# Substitutions in a minibinder against a Spirochaetota protein-tyrosine-phosphatase

Target phosphatase: MYNVMFICTGNICRSPLAHAVMEQLVKEQGLEKSVSVDSSGTDAWHSGEMTDSRMRTTAARHGVKVHHRAQRLSAADFAKFNLLLVMDSQNYRNAVSLAKTPQERDKVKMFREFDPQGTGDVPDPWYGDMTDFETVWTMVDRTCRALLDEIKTRI

Starting minibinder, 63 residues: VSEELRELMRRWIEAYAEDRYDELMTDPALVELNRRIKEDPEVRAEFDRIFEELKEKYGTSKS

In silico complex, binder last:
Amino acid sequence: MYNVMFICTGNICRSPLAHAVMEQLVKEQGLEKSVSVDSSGTDAWHSGEMTDSRMRTTAARHGVKVHHRAQRLSAADFAKFNLLLVMDSQNYRNAVSLAKTPQERDKVKMFREFDPQGTGDVPDPWYGDMTDFETVWTMVDRTCRALLDEIKTRI
Amino acid sequence: VSEELRELMRRWIEAYAEDRYDELMTDPALVELNRRIKEDPEVRAEFDRIFEELKEKYGTSKS
């Protein structure tokens, strides 16, 4: 089983979207027995909250159902997951601060390292409008598709 | 930050907590508040503070 975790700050917008998009792609390609997906946040602020309704609505317009309650990234996740994908530079710094060994630290990568259109942050849409949520959708969908192609070479 | 602005922030947060998506995205006052939060760090900091206060209130009502 190849285990992937997506990580943003609150686990209510960016990482639950990537989680849902990847899960749907895994199912569509018949990879459920080979790839497992989860998501978390670097902050506990929203723990237990359902994914942001604006993000859920945006995803639904694109045929993706998001159903996830926020959880905080824990040190135990470094043992459980092969790849920990952070949405922005601040998420990267916070995630690596929990890693206990160089091997665990090496599991943390910027999500958009897999983006065919270039690296960088996935912007946080929390304070944004509809266009900000659509921008996040476009980046996440594109990047998740390329990411799954890469993961298939590792399984 | 004015008390009028704080009251608008409370309206936003209540709509969010009650999953009133259409209000959040179409009410002119709430849309304008979103823009100000995005652009002004002082407004954003106050919004975050009020959000934390009200999250405790809604959290206790849900348990």
């Amino acid at each position: 089983m190849y285990n992937v975790m997506f990580i943003c700050t609150g686990n209510i917008c960016r990482s639950p979207l990537a989680h849902a998009v990847m899960e749907q792609l895994v199912k569509e390609q018949g990879l459920e027995k080979s790839v497992s997906v989860d998501s978390s946040g670097t902050d506990a602020w929203h723990s237990g909250e359902m994914t942001d309704s604006r993000m859920r609505t945006t995803a639904a317009r694109h045929g993706v159902k998001v159903h996830h309650r926020a959880q905080r990234l824990s040190a135990a996740d470094f043992a459980k997951f092969n790849l920990l994908l952070v949405m922005d530079s601040q998420n990267y710094r916070n995630a690596v601060s929990l890693a206990k060994t160089p091997q665990e630290r090496d599991k943390v990568k910027m999500f958009r390292e897999f983006d065919p259109q270039g690296t960088g942050d996935v912007p946080d849409p929390w304070y944004g409008d509809m266009t900000d949520f659509e921008t996040v959708w476009t980046m996440v969908d594109r990047t998740c598709r390329a990411l799954l192609d890469e993961i298939k070479t590792r399984i | 930050v004015s008390e009028e602005l704080r009251e608008l922030m409370r309206r936003w947060i209540e709509a969010y907590a009650e999953d009133r998506y259409d209000e959040l995205m179409t009410d002119p006052a709430l849309v304008e508040l979103n823009r100000r939060i995005k652009e002004d760090p002082e407004v954003r900091a106050e919004f975050d503070r009020i959000f934390e206060e009200l999250k405790e209130k809604y959290g206790t009502s849900k348990s």

The site spans the target's D124–D129 loop, including aromatic W126 and Y127, helical residues such as S53, R54, M130 and D132, and W45 on another loop. All structures and binding effects here, however plausible, are computed rather than measured. Each step alters the current lead, the best design so far.

## Step 1: M25F

Problem: What's the likely effect of M25F?

Solution: Likely no real change. The starting design has no reliable pose. Phenylalanine on binder helix 2 rests against target R54, D129, M130 and F133, but without evident benefit, and is not kept.

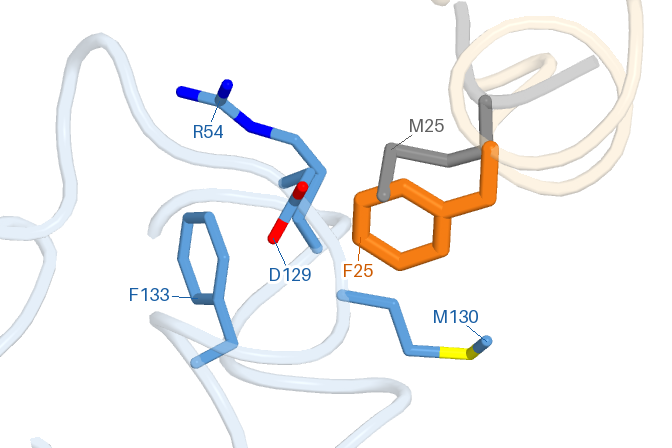
M25F, with the old side chain gray, the new one orange, and target R54, D129, M130 and F133 blue. Throughout, dashed lines are the polar contacts of just the one model drawn; the text follows the consensus of the predictions, so the two can differ.

## Step 2: R44T and F47V

Problem: Do R44T and F47V compromise binding?

Solution: Yes, predicted binding is compromised. Both shorten side chains on binder helix 4, but neither design docks convincingly, so contacts cannot explain the loss. Both are dropped.

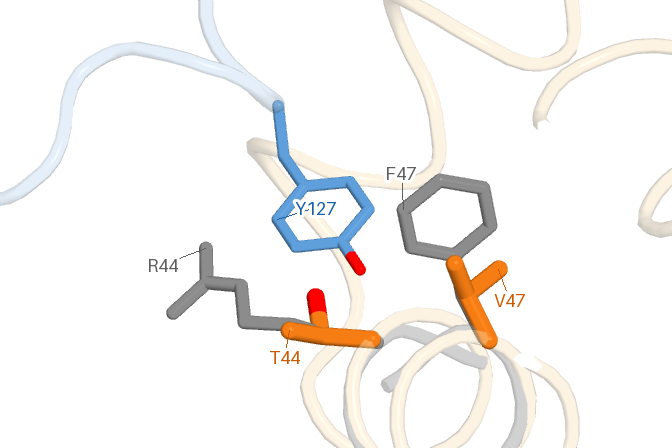
R44T and F47V near target Y127, with the old binder overlaid on the new pose.

## Step 3: Y21G

Problem: Does Y21G damage binding to the target?

Solution: It doesn't; modelled binding improves greatly. The binder now takes a defined pose, with a backbone hydrogen bond from G21 on helix 2 to target S53. Removing the bulky ring may let the helix approach. This becomes the current lead.

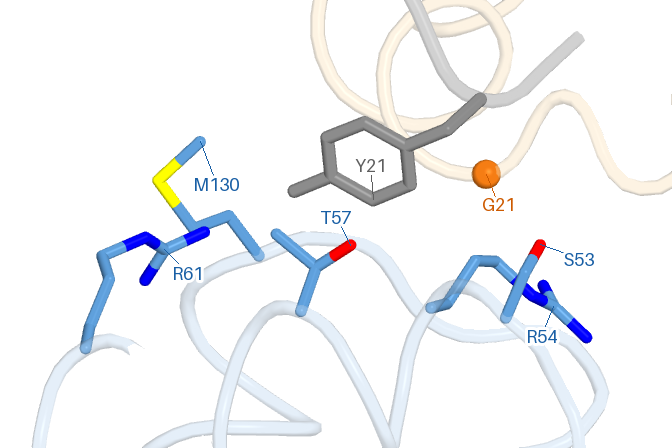
Y21G with target S53, R54, T57, R61 and M130.

## Step 4: D19E and L24I

Problem: What do D19E and L24I do to affinity?

Solution: They leave predicted affinity about unchanged. Binder loop residue 19 keeps its salt bridge to target R56 and adds a backbone hydrogen bond to target S53. On helix 2, isoleucine meets target R54 as leucine does. Neither conservative substitution is kept.

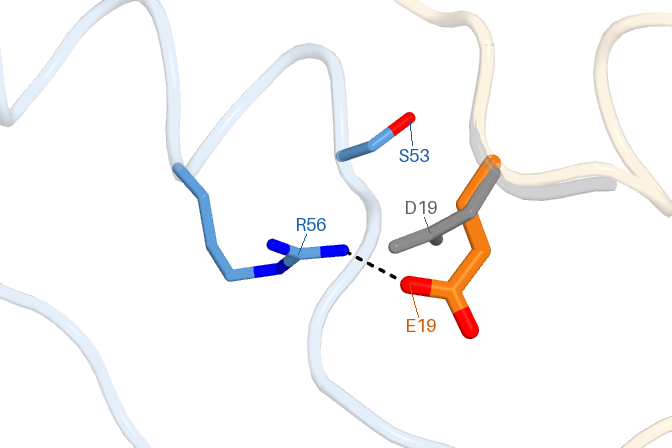
D19E with target S53 and R56.

## Step 5: D19G and N34S

Problem: Will the variant with D19G and N34S bind worse?

Solution: Yes, it is expected to. Glycine forfeits the salt bridge to target R56, while serine on helix 3 loses asparagine's hydrogen bond to the target G128 backbone. Binder K38 also stops packing against target Y127, and binder K55 loses polar contacts with target W45 and E49. Either substitution could be responsible; both are dropped.

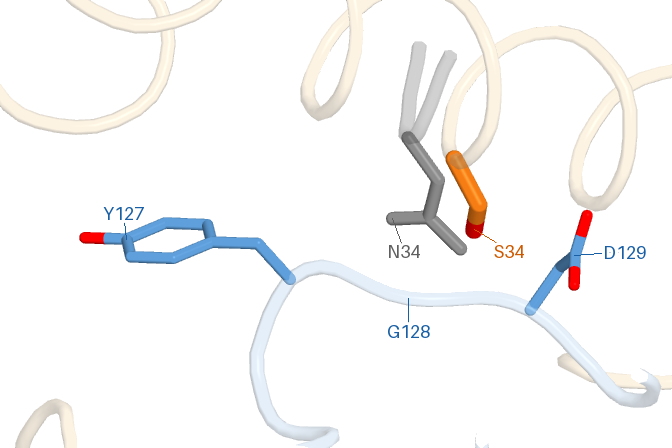
N34S with target Y127, G128 and D129.

## Step 6: D19G and M25Q

Problem: Is binding better after D19G and M25Q, or not?

Solution: No, it is predicted to be far worse. In the current lead, D19 pairs with target R56 and M25 lies against target R54, T57 and M130. The variant has no dependable pose, perhaps because charge pairing and hydrophobic packing go together. It is discarded.

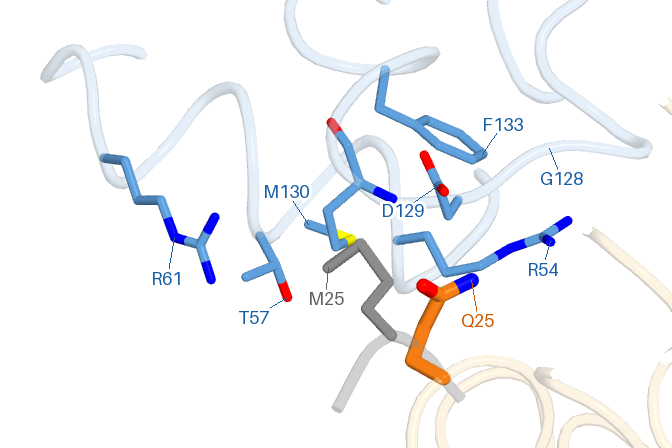
M25Q with target residues including R54, T57 and M130.

## Step 7: K38Y

Problem: What's the likely effect of K38Y?

Solution: Likely a loss in binding. Lysine on binder helix 3 lies against target Y127 and forms a salt bridge with target D132. Here tyrosine only grazes Y127, apparently giving up the charge pair for little return. The current lead stands.

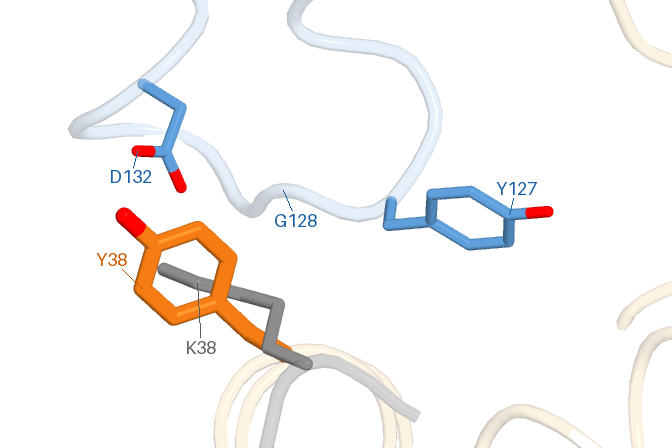
K38Y with target Y127, G128 and D132.

## Step 8: N34S and R44K

Problem: Do N34S and R44K compromise binding?

Solution: They don't; they strengthen predicted binding. Serine moves the hydrogen bond from the target's G128 backbone to its Y127 backbone and nestles against G128. Lysine preserves arginine's packing with Y127.

Binder Y16 and F47 gain contacts with target W126, and binder D19 hydrogen-bonds to target S53, although binder K38 loses its packing and K55 its polar contacts. Neither substitution earns sole credit; both enter the current lead.

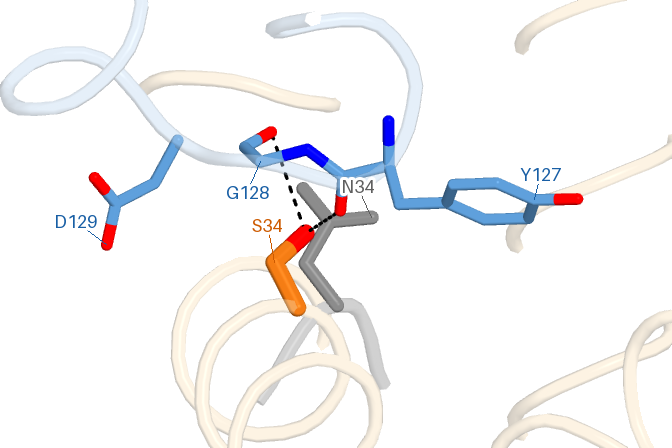
N34S with target Y127, G128 and D129.

## Step 9: E52D

Problem: Does E52D damage binding to the target?

Solution: It doesn't; computed binding is stable. Glutamate on binder helix 4 only brushes target W45, and the shorter aspartate makes no lasting contact, so little seems at stake. E52 stays.

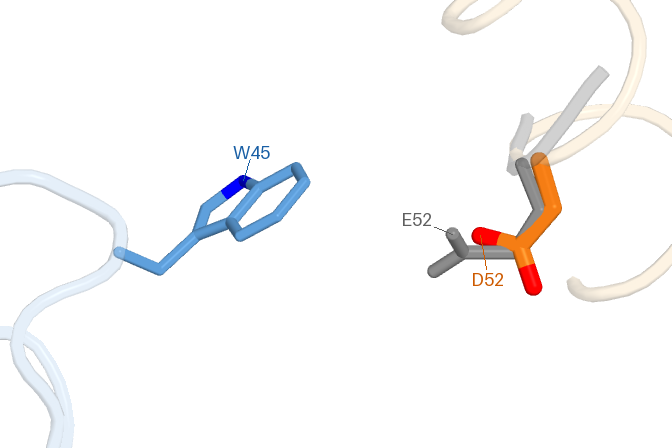
E52D with target W45.

## Step 10: K38R and F47L

Problem: What do K38R and F47L do to affinity?

Solution: They lower predicted affinity sharply. In the current lead, K38 pairs with target D132 and F47 presses against target W126 and Y127; the variant cannot be placed reliably. Arginine keeps the charge, so the lost ring is a plausible but unisolated cause. Both are dropped.

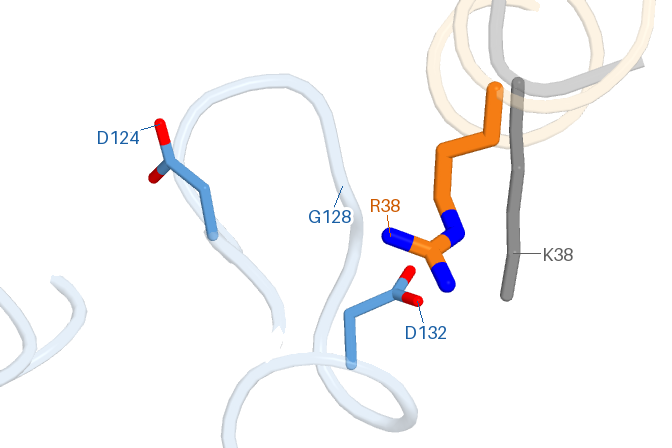
K38R near target D124, G128 and D132, with the variant overlaid on the earlier pose.

## Step 11: F47V

Problem: Will the F47V variant bind worse?

Solution: Yes, modelled binding is worse. Valine still meets target Y127 but no longer reaches W126. Binder Y16 loses its hydrogen bond to W126, and binder D48 its packing with Y127, which binder M9 now touches. A large ring seems to help span both target aromatics, and F47 stays.

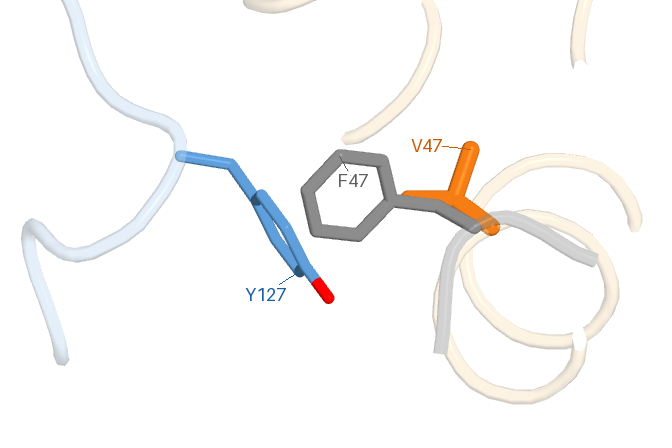
F47V near target Y127, with the old binder overlaid on the new pose.

## Step 12: W12Y and K55L

Problem: Is binding better after W12Y and K55L, or not?

Solution: No, it is expected to be much worse. On binder helix 1, tyrosine trades tryptophan's packing against target R54 and W126 for a hydrogen bond to R54. On helix 4, leucine loses lysine's contact with target W45. Binder Y16, D19 and V31 also lose contacts, though K38 regains one. Reduced aromatic packing may be responsible. Neither substitution is kept.

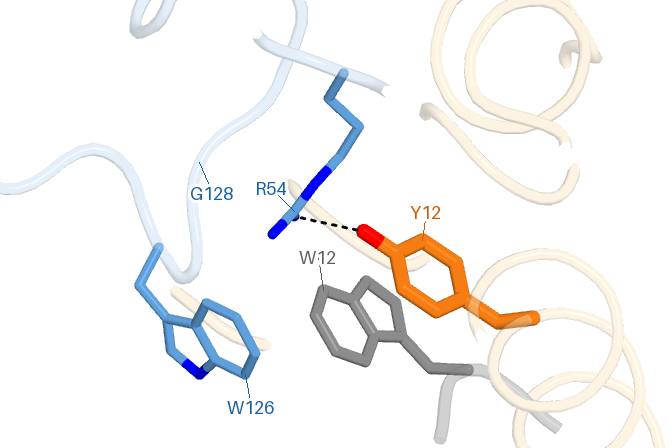
W12Y with target R54, W126 and G128.

## Step 13: K55Y

Problem: What's the likely effect of K55Y?

Solution: Likely no real change. Tyrosine rests against target W45 as lysine does, suggesting that this contact needs reach more than charge. K55 stays.

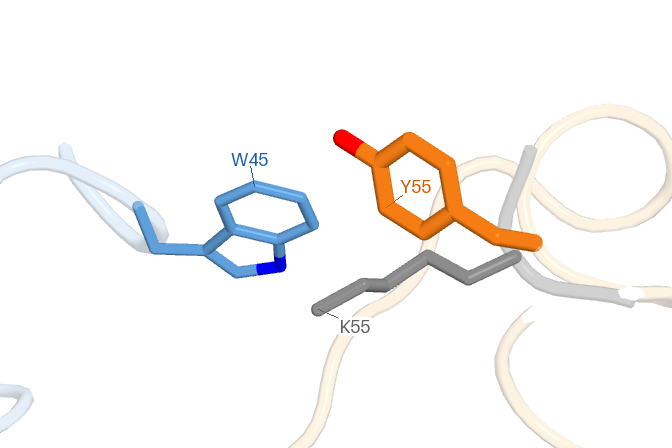
K55Y with target W45.

## Step 14: S34G and S63A

Problem: Do S34G and S63A compromise binding?

Solution: Yes, predicted binding is severely compromised. Glycine loses serine's hydrogen bond to the target Y127 backbone and its fit against G128. Binder D48 stops packing against Y127, while binder F51 gains contact with target W45. Terminal residue 63 has no stable contact either way, making S34G the likelier, though unproven, cause. Both are dropped.

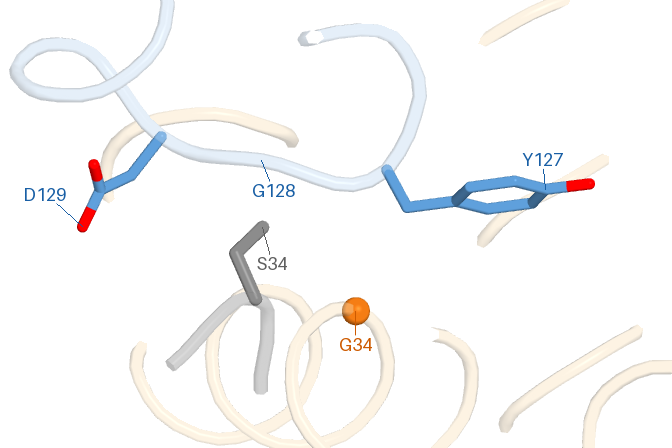
S34G with target Y127, G128 and D129.

## Step 15: K38Y and S63H

Problem: Do K38Y and S63H damage binding to the target?

Solution: They don't; computed binding improves. Replacing lysine's salt bridge, tyrosine hydrogen-bonds to the backbone of target D124, P125 and G128 and lies against Y127, G128 and D132. Binder R35 gains salt bridges to target D129 and D132, and binder M25 a backbone hydrogen bond with target M130. Residue 63 still makes no lasting contact.

K38Y fares differently in step 7, so its fit may depend on binder S34, K44 or H63. Both substitutions enter the current lead.

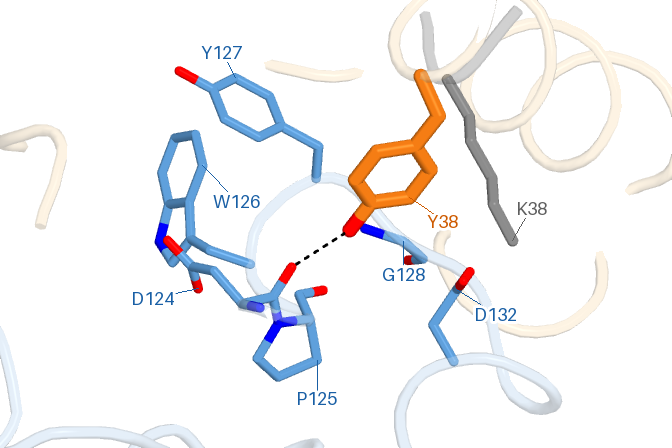
K38Y with target D124, P125, W126, Y127, G128 and D132.

## Step 16: H63L

Problem: What does H63L do to affinity?

Solution: It lowers predicted affinity greatly. Histidine has no stable target contact, and leucine merely skims target E49, yet the pose shifts. Binder W12 loses packing with target Y127, and binder Y16 and M25 lose hydrogen bonds, despite new contacts with target R56 and T57. Local contacts do not explain the shift. H63 stays.

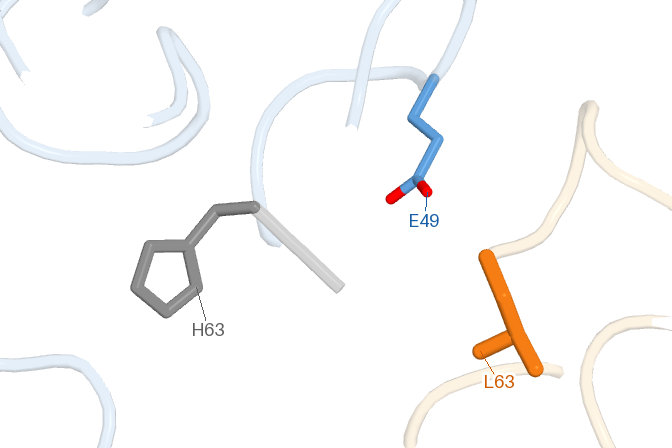
H63L near target E49, with the old binder overlaid on the new pose.

## The final design

The best design comes from step 15 and carries Y21G, N34S, K38Y, R44K and S63H. It is predicted to bind far better than the start, with a confidently modelled interface.

Final sequence: VSEELRELMRRWIEAYAEDRGDELMTDPALVELSRRIYEDPEVKAEFDRIFEELKEKYGTSKH

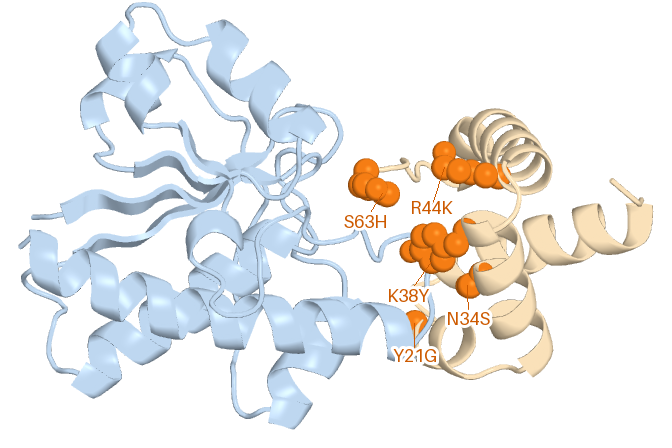
The final complex, with the target pale blue, the binder pale orange and side chains that differ from the start as orange spheres.

## What this target wants

The predictions favor surrounding target W126 and Y127 with aromatic side chains: binder W12, Y16, F47 and F51. They also favor hydrogen bonds to that loop's backbone from a small hydroxyl residue at binder position 34 and tyrosine at 38, though each appears in both a gain and a loss, so context matters. Positively charged binder R35 complements target D129 and D132.

Near target S53 and R54, the predictions favor glycine at binder position 21, the clearest single gain, alongside an acidic residue at 19 and hydrophobic ones at 24 and 25. Binder positions 52 and 55 tolerate aspartate and tyrosine, respectively.

On the binder, the predictions argue against tyrosine at 21, a smaller side chain at 47 and leucine at 63. From paired substitutions only, they also discourage glycine at 19 or 34, glutamine at 25, and W12Y with K55L.